Designing a minibinder against a barnacle sodium/calcium exchanger regulatory protein

The target was sodium/calcium exchanger regulatory protein 1-like from Pollicipes pollicipes. The site combined a largely nonpolar helical patch with neighboring strands and loops. All structures here were computer models, and the binding outcomes were predicted from them rather than measured.

Target sequence: MLYPSSEERSAWQVRSPLIGCGAHLRAGGGPLASLKRPSSTKHRLLRHPAAKMVKYDGDYKLVSSENFDEYMKAVGVGMVTRKAANALTPVVTVTVNGQHWSMKQVSSFKTSEQEFDLGVERDITTPDGRKVKSIVTKNGDTLTEKQTGDGKESTLVREFSDEGIKAVVSCNGVVCTRVYKRQ

Starting binder, 92 residues: SLEEEAAEFAEELIEELLKENKNLDKEGIEYEIYFDDDEDDIPVAEISAEYNEEEDFYIGKAKILSDDLSEEEKEMIFEIAKDLSMLFNWNF

Backbone model:
Amino acid sequence: MLYPSSEERSAWQVRSPLIGCGAHLRAGGGPLASLKRPSSTKHRLLRHPAAKMVKYDGDYKLVSSENFDEYMKAVGVGMVTRKAANALTPVVTVTVNGQHWSMKQVSSFKTSEQEFDLGVERDITTPDGRKVKSIVTKNGDTLTEKQTGDGKESTLVREFSDEGIKAVVSCNGVVCTRVYKRQ
Amino acid sequence: SLEEEAAEFAEELIEELLKENKNLDKEGIEYEIYFDDDEDDIPVAEISAEYNEEEDFYIGKAKILSDDLSEEEKEMIFEIAKDLSMLFNWNF
């Protein structure tokens, strides 16, 4: 591993041989077939006040983000990725089929999808390259995802309501809150 | 400082990516890096984020093309390439 000397400076600039057309990007597609879950409006029982049933399926737009840059630093995310992530207001599309959940994040930058089964531990690679164990559990309308590995523990709590999702994520004592509004 | 220049580079890169690309999903991306005072238009490095099918993950790579780079400059270029791969792997 090489560590930079603080004594030298250079000015860098990004030059693609084909700026505007020179990125070697290709449209990607996940292999996953989208499972269609019929959206149904359940009839209210005649109890007053009526039982509240939170519908999870839907689109949720990011409307506020607090301490996200510091959280990403704590996770080990580099400056380029942090600048991109801080600039975006993604829409998350949630699809639920029994214990199987899908969360598809769509932004002007890219589309990402995560899938999981509640209560089932899985091995994942974080965007910064760490191999971790992840498990998502549900209590009421709150999902809790715990990721453990490499001596770090991360927790993401998503509280669903008719208004949206309040997501609180933490790593190493750094807490970030991101709020999404149902579209 | 070198850190400040790396930050300016990151801002320019993101501005270009957001402006030019709406879907970064599959093949990755490749850039050449130049010094601002390069009158000869000779790249000092190449960086890329390349999709690795075996790992189902983007891998950052850097190729140093100049003999004039300090160890600090080389390390920063490698860190930028790693960061570029994180950009493709990040769930926005």
């Amino acid at each position: 591993m090489l560590y930079p000397s603080s004594e030298e400076r250079s000015a860098w600039q990004v030059r693609s041989p084909l700026i505007g057309c020179g990125a070697h990007l290709r449209a990607g597609g996940g292999p996953l077939a989208s499972l269609k879950r019929p959206s149904s409006t359940k009839h209210r029982l005649l109890r007053h006040p009526a039982a509240k049933m939170v519908k999870y399926d839907g689109d949720y737009k990011l409307v506020s983000s607090e301490n996200f840059d510091e959280y990403m630093k704590a996770v080990g995310v580099g400056m380029v990725t942090r600048k991109a992530a801080n600039a975006l207001t993604p829409v998350v599309t949630v699809t639920v089929n029994g214990q199987h959940w899908s969360m598809k994040q769509v932004s002007s930058f890219k589309t990402s999808e995560q899938e999981f089964d509640l209560g089932v531990e899985r091995d994942i690679t974080t965007p910064d390259g760490r191999k971790v164990k992840s498990i998502v559990t549900k209590n009421g309308d709150t999902l809790t995802e715990k990721q453990t590995g490499d001596g770090k523990e991360s927790t993401l709590v998503r509280e669903f309501s008719d208004e949206g999702i309040k997501a609180v994520v933490s790593c190493n004592g750094v807490v970030c809150t991101r709020v999404y509004k149902r579209q | 400082s070198l850190e400040e220049e790396a930050a300016e580079f990151a801002e320019e890169l993101i501005e270009e990516l957001l402006k030019e690309n709406k879907n970064l999903d599959k093949e990755g991306i490749e850039y050449e890096i130049y010094f601002d005072d390069d009158e000869d238009d000779i790249p000092v490095a190449e960086i890329s984020a390349e999709y690795n099918e075996e790992e189902d993950f983007y891998i950052g790579k850097a190729k140093i093309l100049s003999d004039d780079l300090s160890e600090e400059e080389k390390e920063m270029i490698f860190e930028i390439a790693k960061d570029l791969s994180m950009l493709f792997n990040w769930n926005f």

At the start, the binder's first helix lay against target M79, V80, K83, A84 and F109. In its second helix, D83 hydrogen-bonded to the target backbone from M79 to T81, while its tail set W90 and F92 against mostly hydrophobic side chains. Every substitution below was in the binder, and each design was built on, and compared with, the best design so far.

1. E30P with M86K had a strongly negative predicted effect. Binder E30, in the first strand, had made no lasting target contact, while M86, in the second helix, had rested on target V77. The variant could not be placed reliably. Proline may have disrupted the strand, or lysine may have put a charge on a nonpolar surface. Neither was kept.

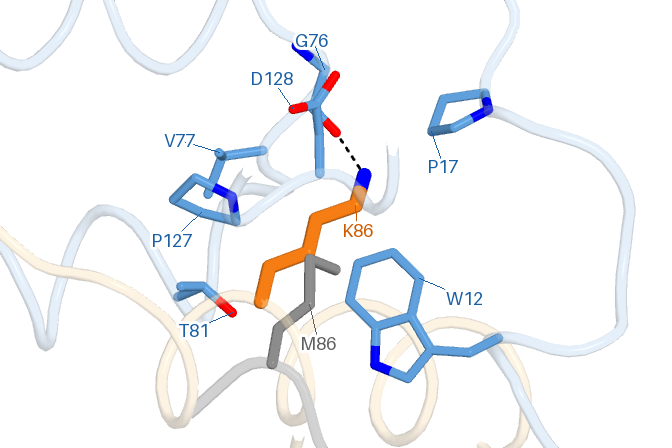
M86K near target V77, T81, P127 and D128, with the old side chain gray, the new one orange and target residues blue. The close-ups each come from a single predicted structure, whose polar contacts are dashed; the text goes by what most predictions agree on, which may be fewer bonds.

2. L2V was computed to be neutral and was not carried forward. The binder moved and its A7 lost contact with target M79, but neither leucine nor valine at this end of the first helix engaged the target consistently.

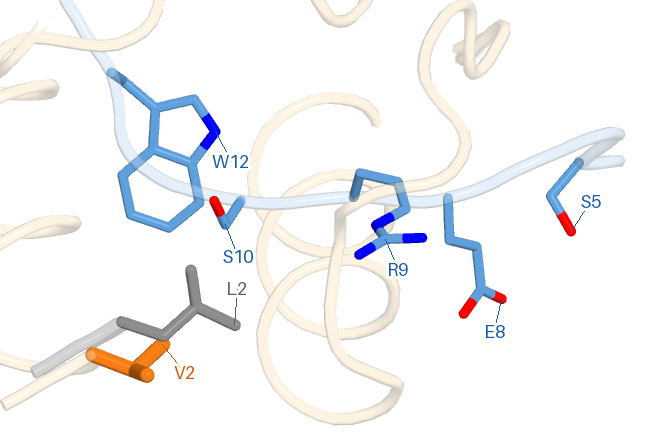
L2V with target S5, E8, R9 and W12.

3. Y31S, I77W and L87M together were computed to be favorable, giving a new best design so far. Only position 87, in the second helix, had persistent target contacts. Methionine preserved the backbone hydrogen bond to target T81 and the contact with F109, and added packing against T81 and A84, perhaps because its flexible chain fitted the patch better. The binder shifted, and its K22 and N23 gained hydrogen bonds to target S108 and T111. No substitution could be credited individually.

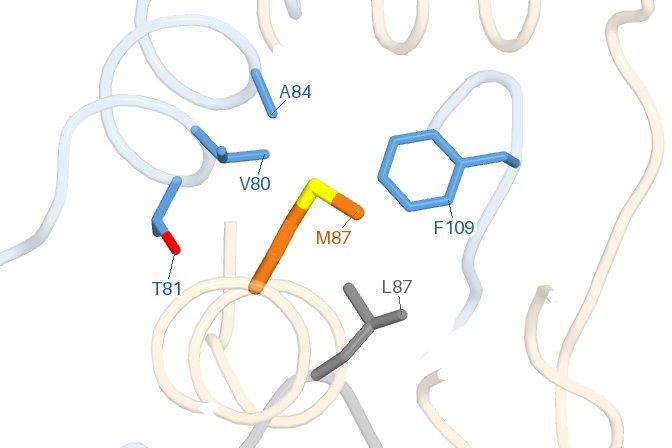
L87M among target V80, T81, A84 and F109.

4. For L18Y with F78L, the predicted effect was strongly negative, and both were dropped. Binder L18, in the first helix, had only grazed target A87, L88 and S108. Tyrosine reached target F109, while binder M87 and F88 lost that residue and K22 lost its bond to target S108. The larger ring may have displaced useful contacts, although F78L, outside the interface, could have disturbed the fold.

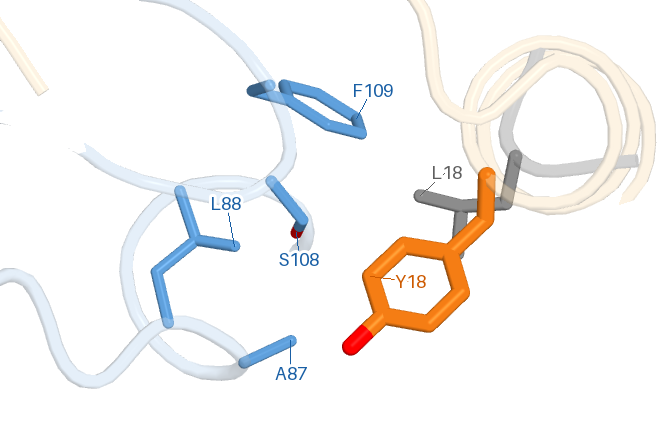
L18Y with target A87, L88, S108 and F109, the old binder superimposed on the new pose.

5. L17R with F92W was computed to be highly unfavorable and was discarded. In the first helix, arginine still met target F109 but brought a charge beside it. At the tail, tryptophan gained target F68, M72 and T81 while giving up A84 and K110. Binder A10 and I14 also came away from target K83, so either substitution may have unsettled the wider fit.

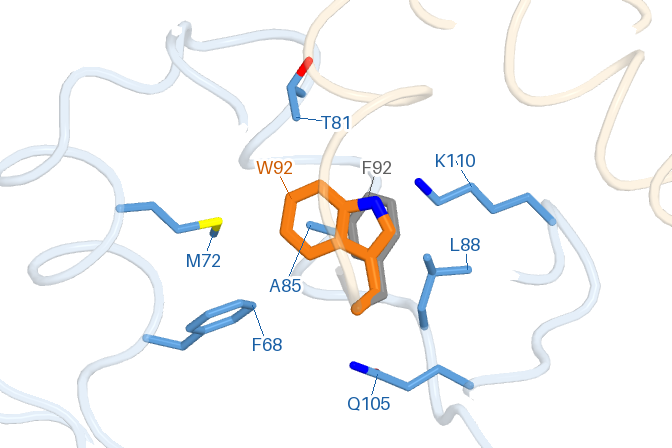
F92W among target F68, M72, T81, A85 and L88.

6. Pairing L18G with F88Y had a large negative predicted effect, so neither stayed. Glycine removed the light contacts of binder L18 and may have destabilized the first helix. In the second helix, tyrosine retained the backbone hydrogen bond to target K110 but lost the packing against F109. The bonds from binder K22 and N23 disappeared too.

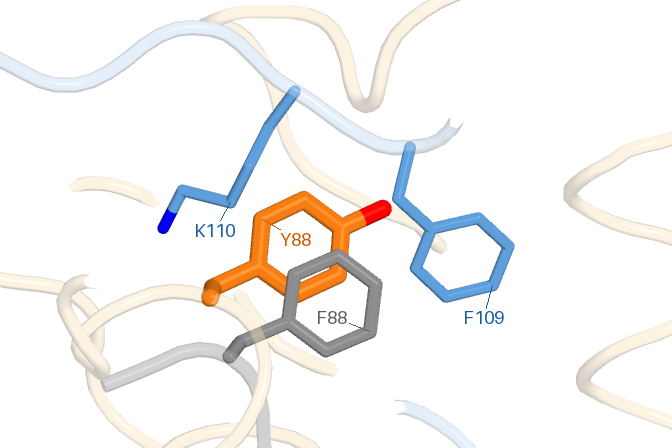
F88Y beside target F109 and K110.

7. The predicted effect of S31R was positive, and it joined the best design so far. Neither residue at this first-strand position held a target contact, and binder N23 lost its hydrogen bond to target T111. The contacts did not explain the gain; an effect on the binder's own fold or charge was possible.

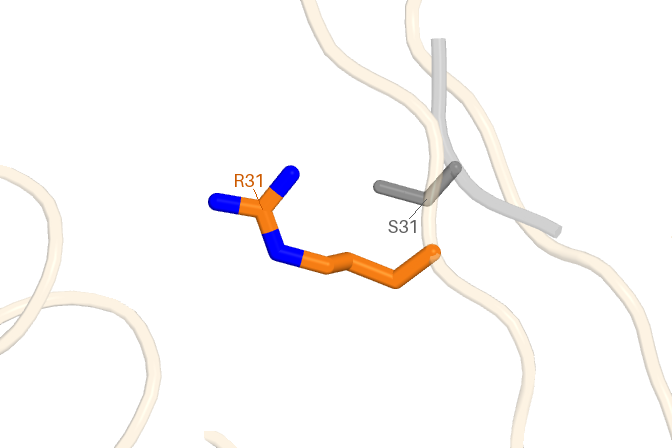
S31R, with no target residue near enough to be drawn.

8. L18M with Y51A was computed to be unfavorable and was set aside. Like tyrosine earlier, methionine at binder position 18 moved onto target F109 as the pose changed. Binder Y51, in the second strand, had no regular target contact, but removing its ring might have cost internal packing.

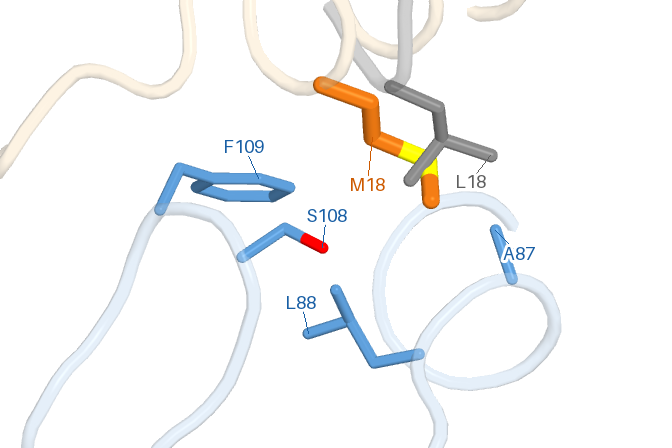
L18M near target A87, L88, S108 and F109.

9. L17I, I80L and L84I had a strongly negative predicted effect and were not retained. Locally little changed: binder position 17 stayed on target F109, position 80 still brushed target V80, and position 84 settled more fully against it. However, the binder moved and its L24 lost a backbone hydrogen bond with target F109. Isoleucine branches close to the backbone, which may have altered helix packing at 17 or 84.

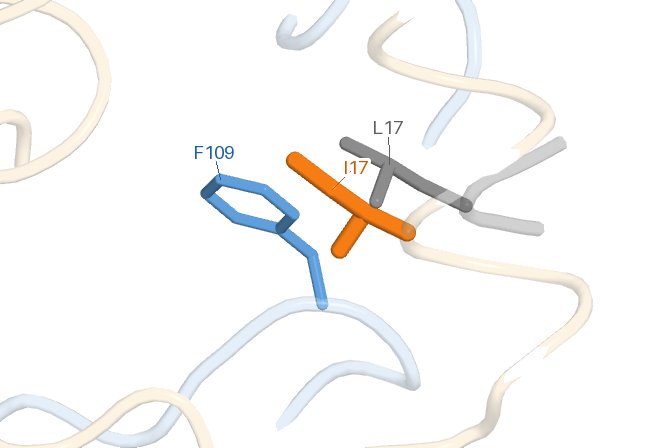
L17I beside target F109.

10. L18D alone was computed to be highly unfavorable, so leucine remained. Aspartate lay against target S108, the pose changed, and binder D25 lost its contacts with target K110 and T111. Although leucine had touched the target only lightly, a short, charged replacement apparently suited this mostly nonpolar neighborhood, or the helix itself, poorly.

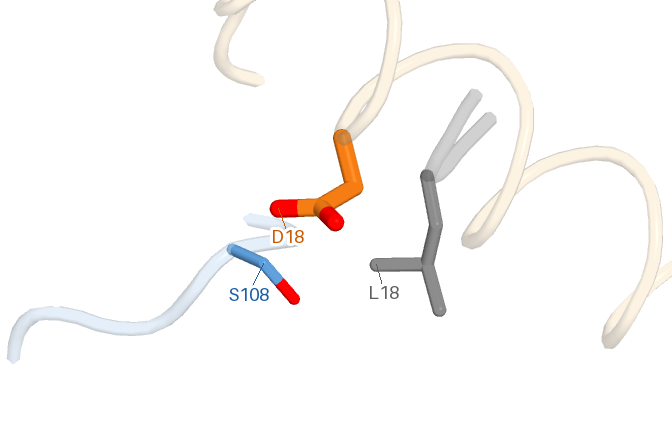
L18D beside target S108, the old binder superimposed on the new pose.

11. With G60F and N91K, the predicted effect was strongly negative, and the pair was dropped. Binder N91, in the tail, had packed against and hydrogen-bonded to target S112, while G60, in the third strand, had no stable target contact. No dependable complex emerged. Lysine may have broken the polar contact, or phenylalanine may have crowded the fold.

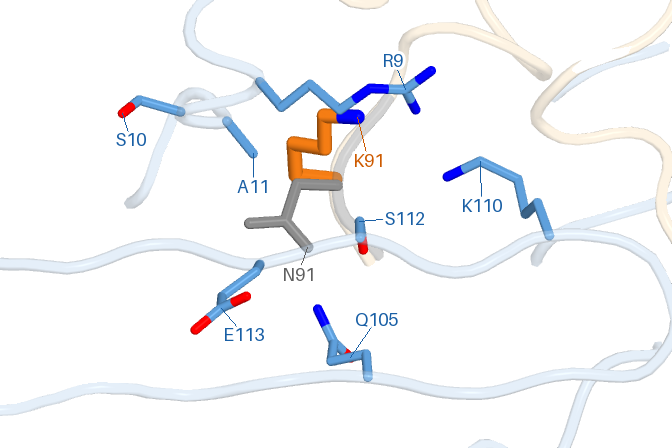
N91K near target Q105, K110 and S112, the variant superimposed on the earlier pose.

12. A10K, F57M and L84F were computed to be very unfavorable together, and none was kept. Binder A10 had nestled against target M79, V80 and K83, binder L84 had skimmed target V80, and F57 in the third strand had no persistent contact at this stage. The new pose was too uncertain to interpret. Crowding near target V80 and repulsion from target K83 were both plausible.

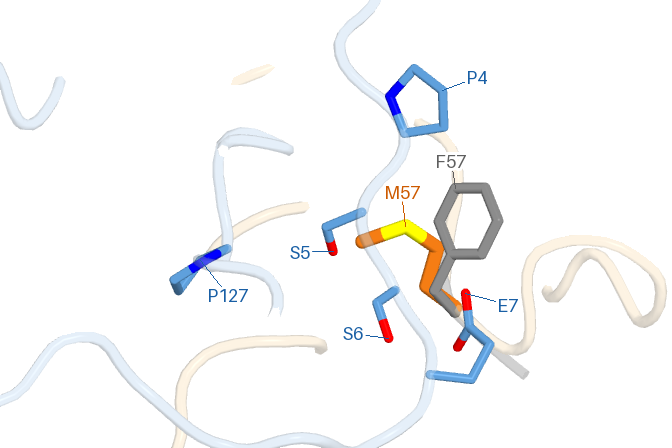
F57M near target P4, S5, S6, E7 and P127, the variant superimposed on the earlier pose.

13. N21G left the prediction essentially unchanged and was not adopted. The binder shifted and this loop position lost a glancing contact with target S108, suggesting that the contact mattered little.

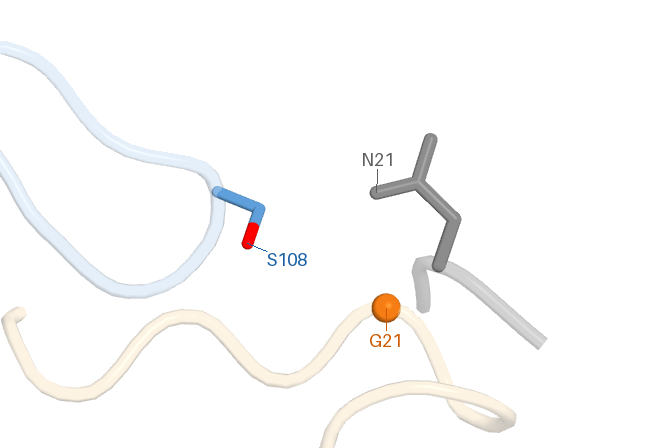
N21G beside target S108.

14. A7F with I14V had a positive predicted effect and became the best design so far. Both sat in the first helix. Phenylalanine kept target M79 and also reached K83, whose long aliphatic stem can support a ring. Valine held target K83 and A84 with less bulk. As the binder resettled, its F9 and M87 gained target V80 and its L18 packed against target L88. Broader nonpolar contact probably helped, though neither substitution was tested alone.

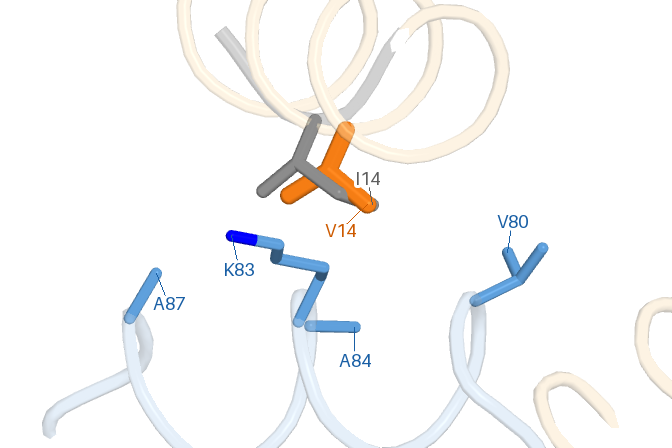
I14V among target V80, K83, A84 and A87.

15. A6G with F92V was computed to be unfavorable and was rejected. Binder position 6 still grazed target M79, though glycine may have loosened the first helix. Valine at the tail kept target A85 and gained F68 and a backbone bond to Q105, but lost A84, L88, F109 and K110. Binder F88 also lost its bond to target K110. Valine was possibly too small to span this surface.

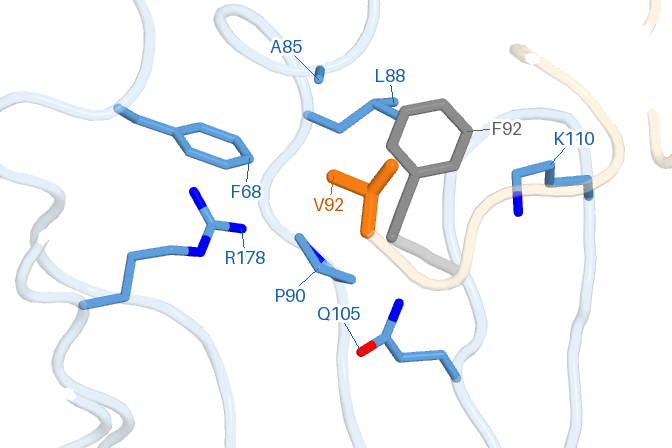
F92V with target F68, A85, L88, Q105 and K110.

16. F7A, L24Y and W90F had no appreciable predicted effect and were not carried forward. Alanine gave up target K83, which binder A10 picked up. Tyrosine in the loop lost packing against target F109 but preserved the backbone bond. Phenylalanine in the tail exchanged target V77 for F68 while keeping T81, P127 and the bond to K110. The substitutions may each have been tolerated, or their effects may have cancelled.

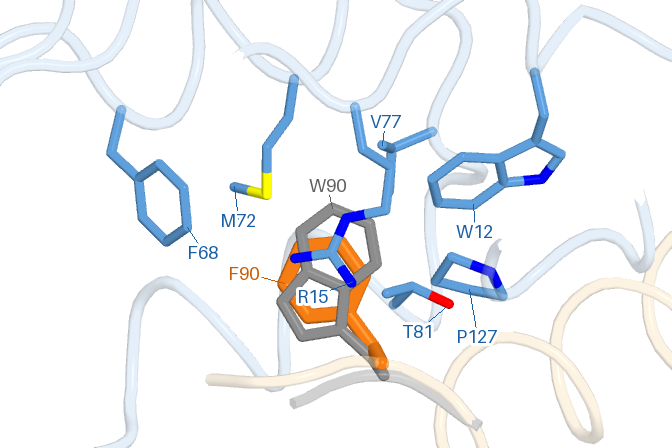
W90F among target F68, V77, T81 and P127.

Design 14 was the best overall and was computed to be far more favorable than the start, with a confidently modeled interface. It carried A7F, I14V, Y31R (by way of serine), I77W and L87M.

Final binder: SLEEEAFEFAEELVEELLKENKNLDKEGIEREIYFDDDEDDIPVAEISAEYNEEEDFYIGKAKILSDDLSEEEKEMWFEIAKDLSMMFNWNF

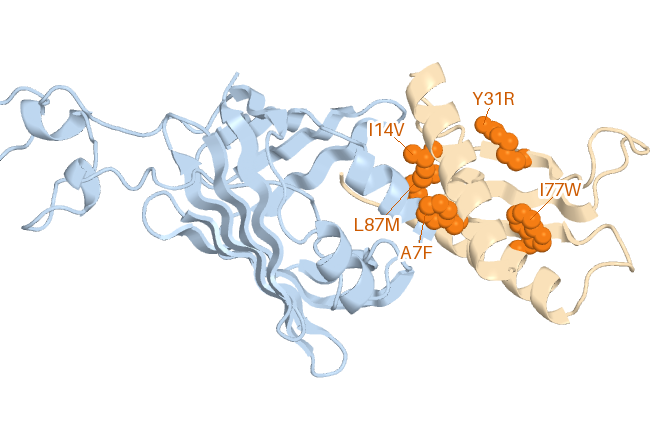
The whole final complex, with the target pale blue, the binder pale orange and side chains that differ from the start as orange spheres.

The predictions favored nonpolar cover over target M79, V80, A84 and the stem of K83. The binder supplied it with a small A10, a compact V14 and a flexible M87, along with F7, which appeared replaceable. Hydrophobic binder residues L17, L24 and F88 surrounded target F109, and leucine at 18 outperformed every design that replaced it. In the tail, the predictions accepted either tryptophan or phenylalanine at 90 and favored designs retaining F92. The best model also held hydrogen bonds from binder D83 to target M79 through T81, from binder K22, L24 and D25 to the target stretch S108 to T111, and from binder N91 to target S112. Away from the interface, arginine was favored over serine at binder position 31.

The clearest thing to avoid was aspartate at binder position 18. Less certainly, because the substitutions came in groups, the predictions disfavored positive charges at the nonpolar positions 10, 17 and 86, lysine at 91, glycine in the first helix, and side chains larger or smaller than phenylalanine at 92.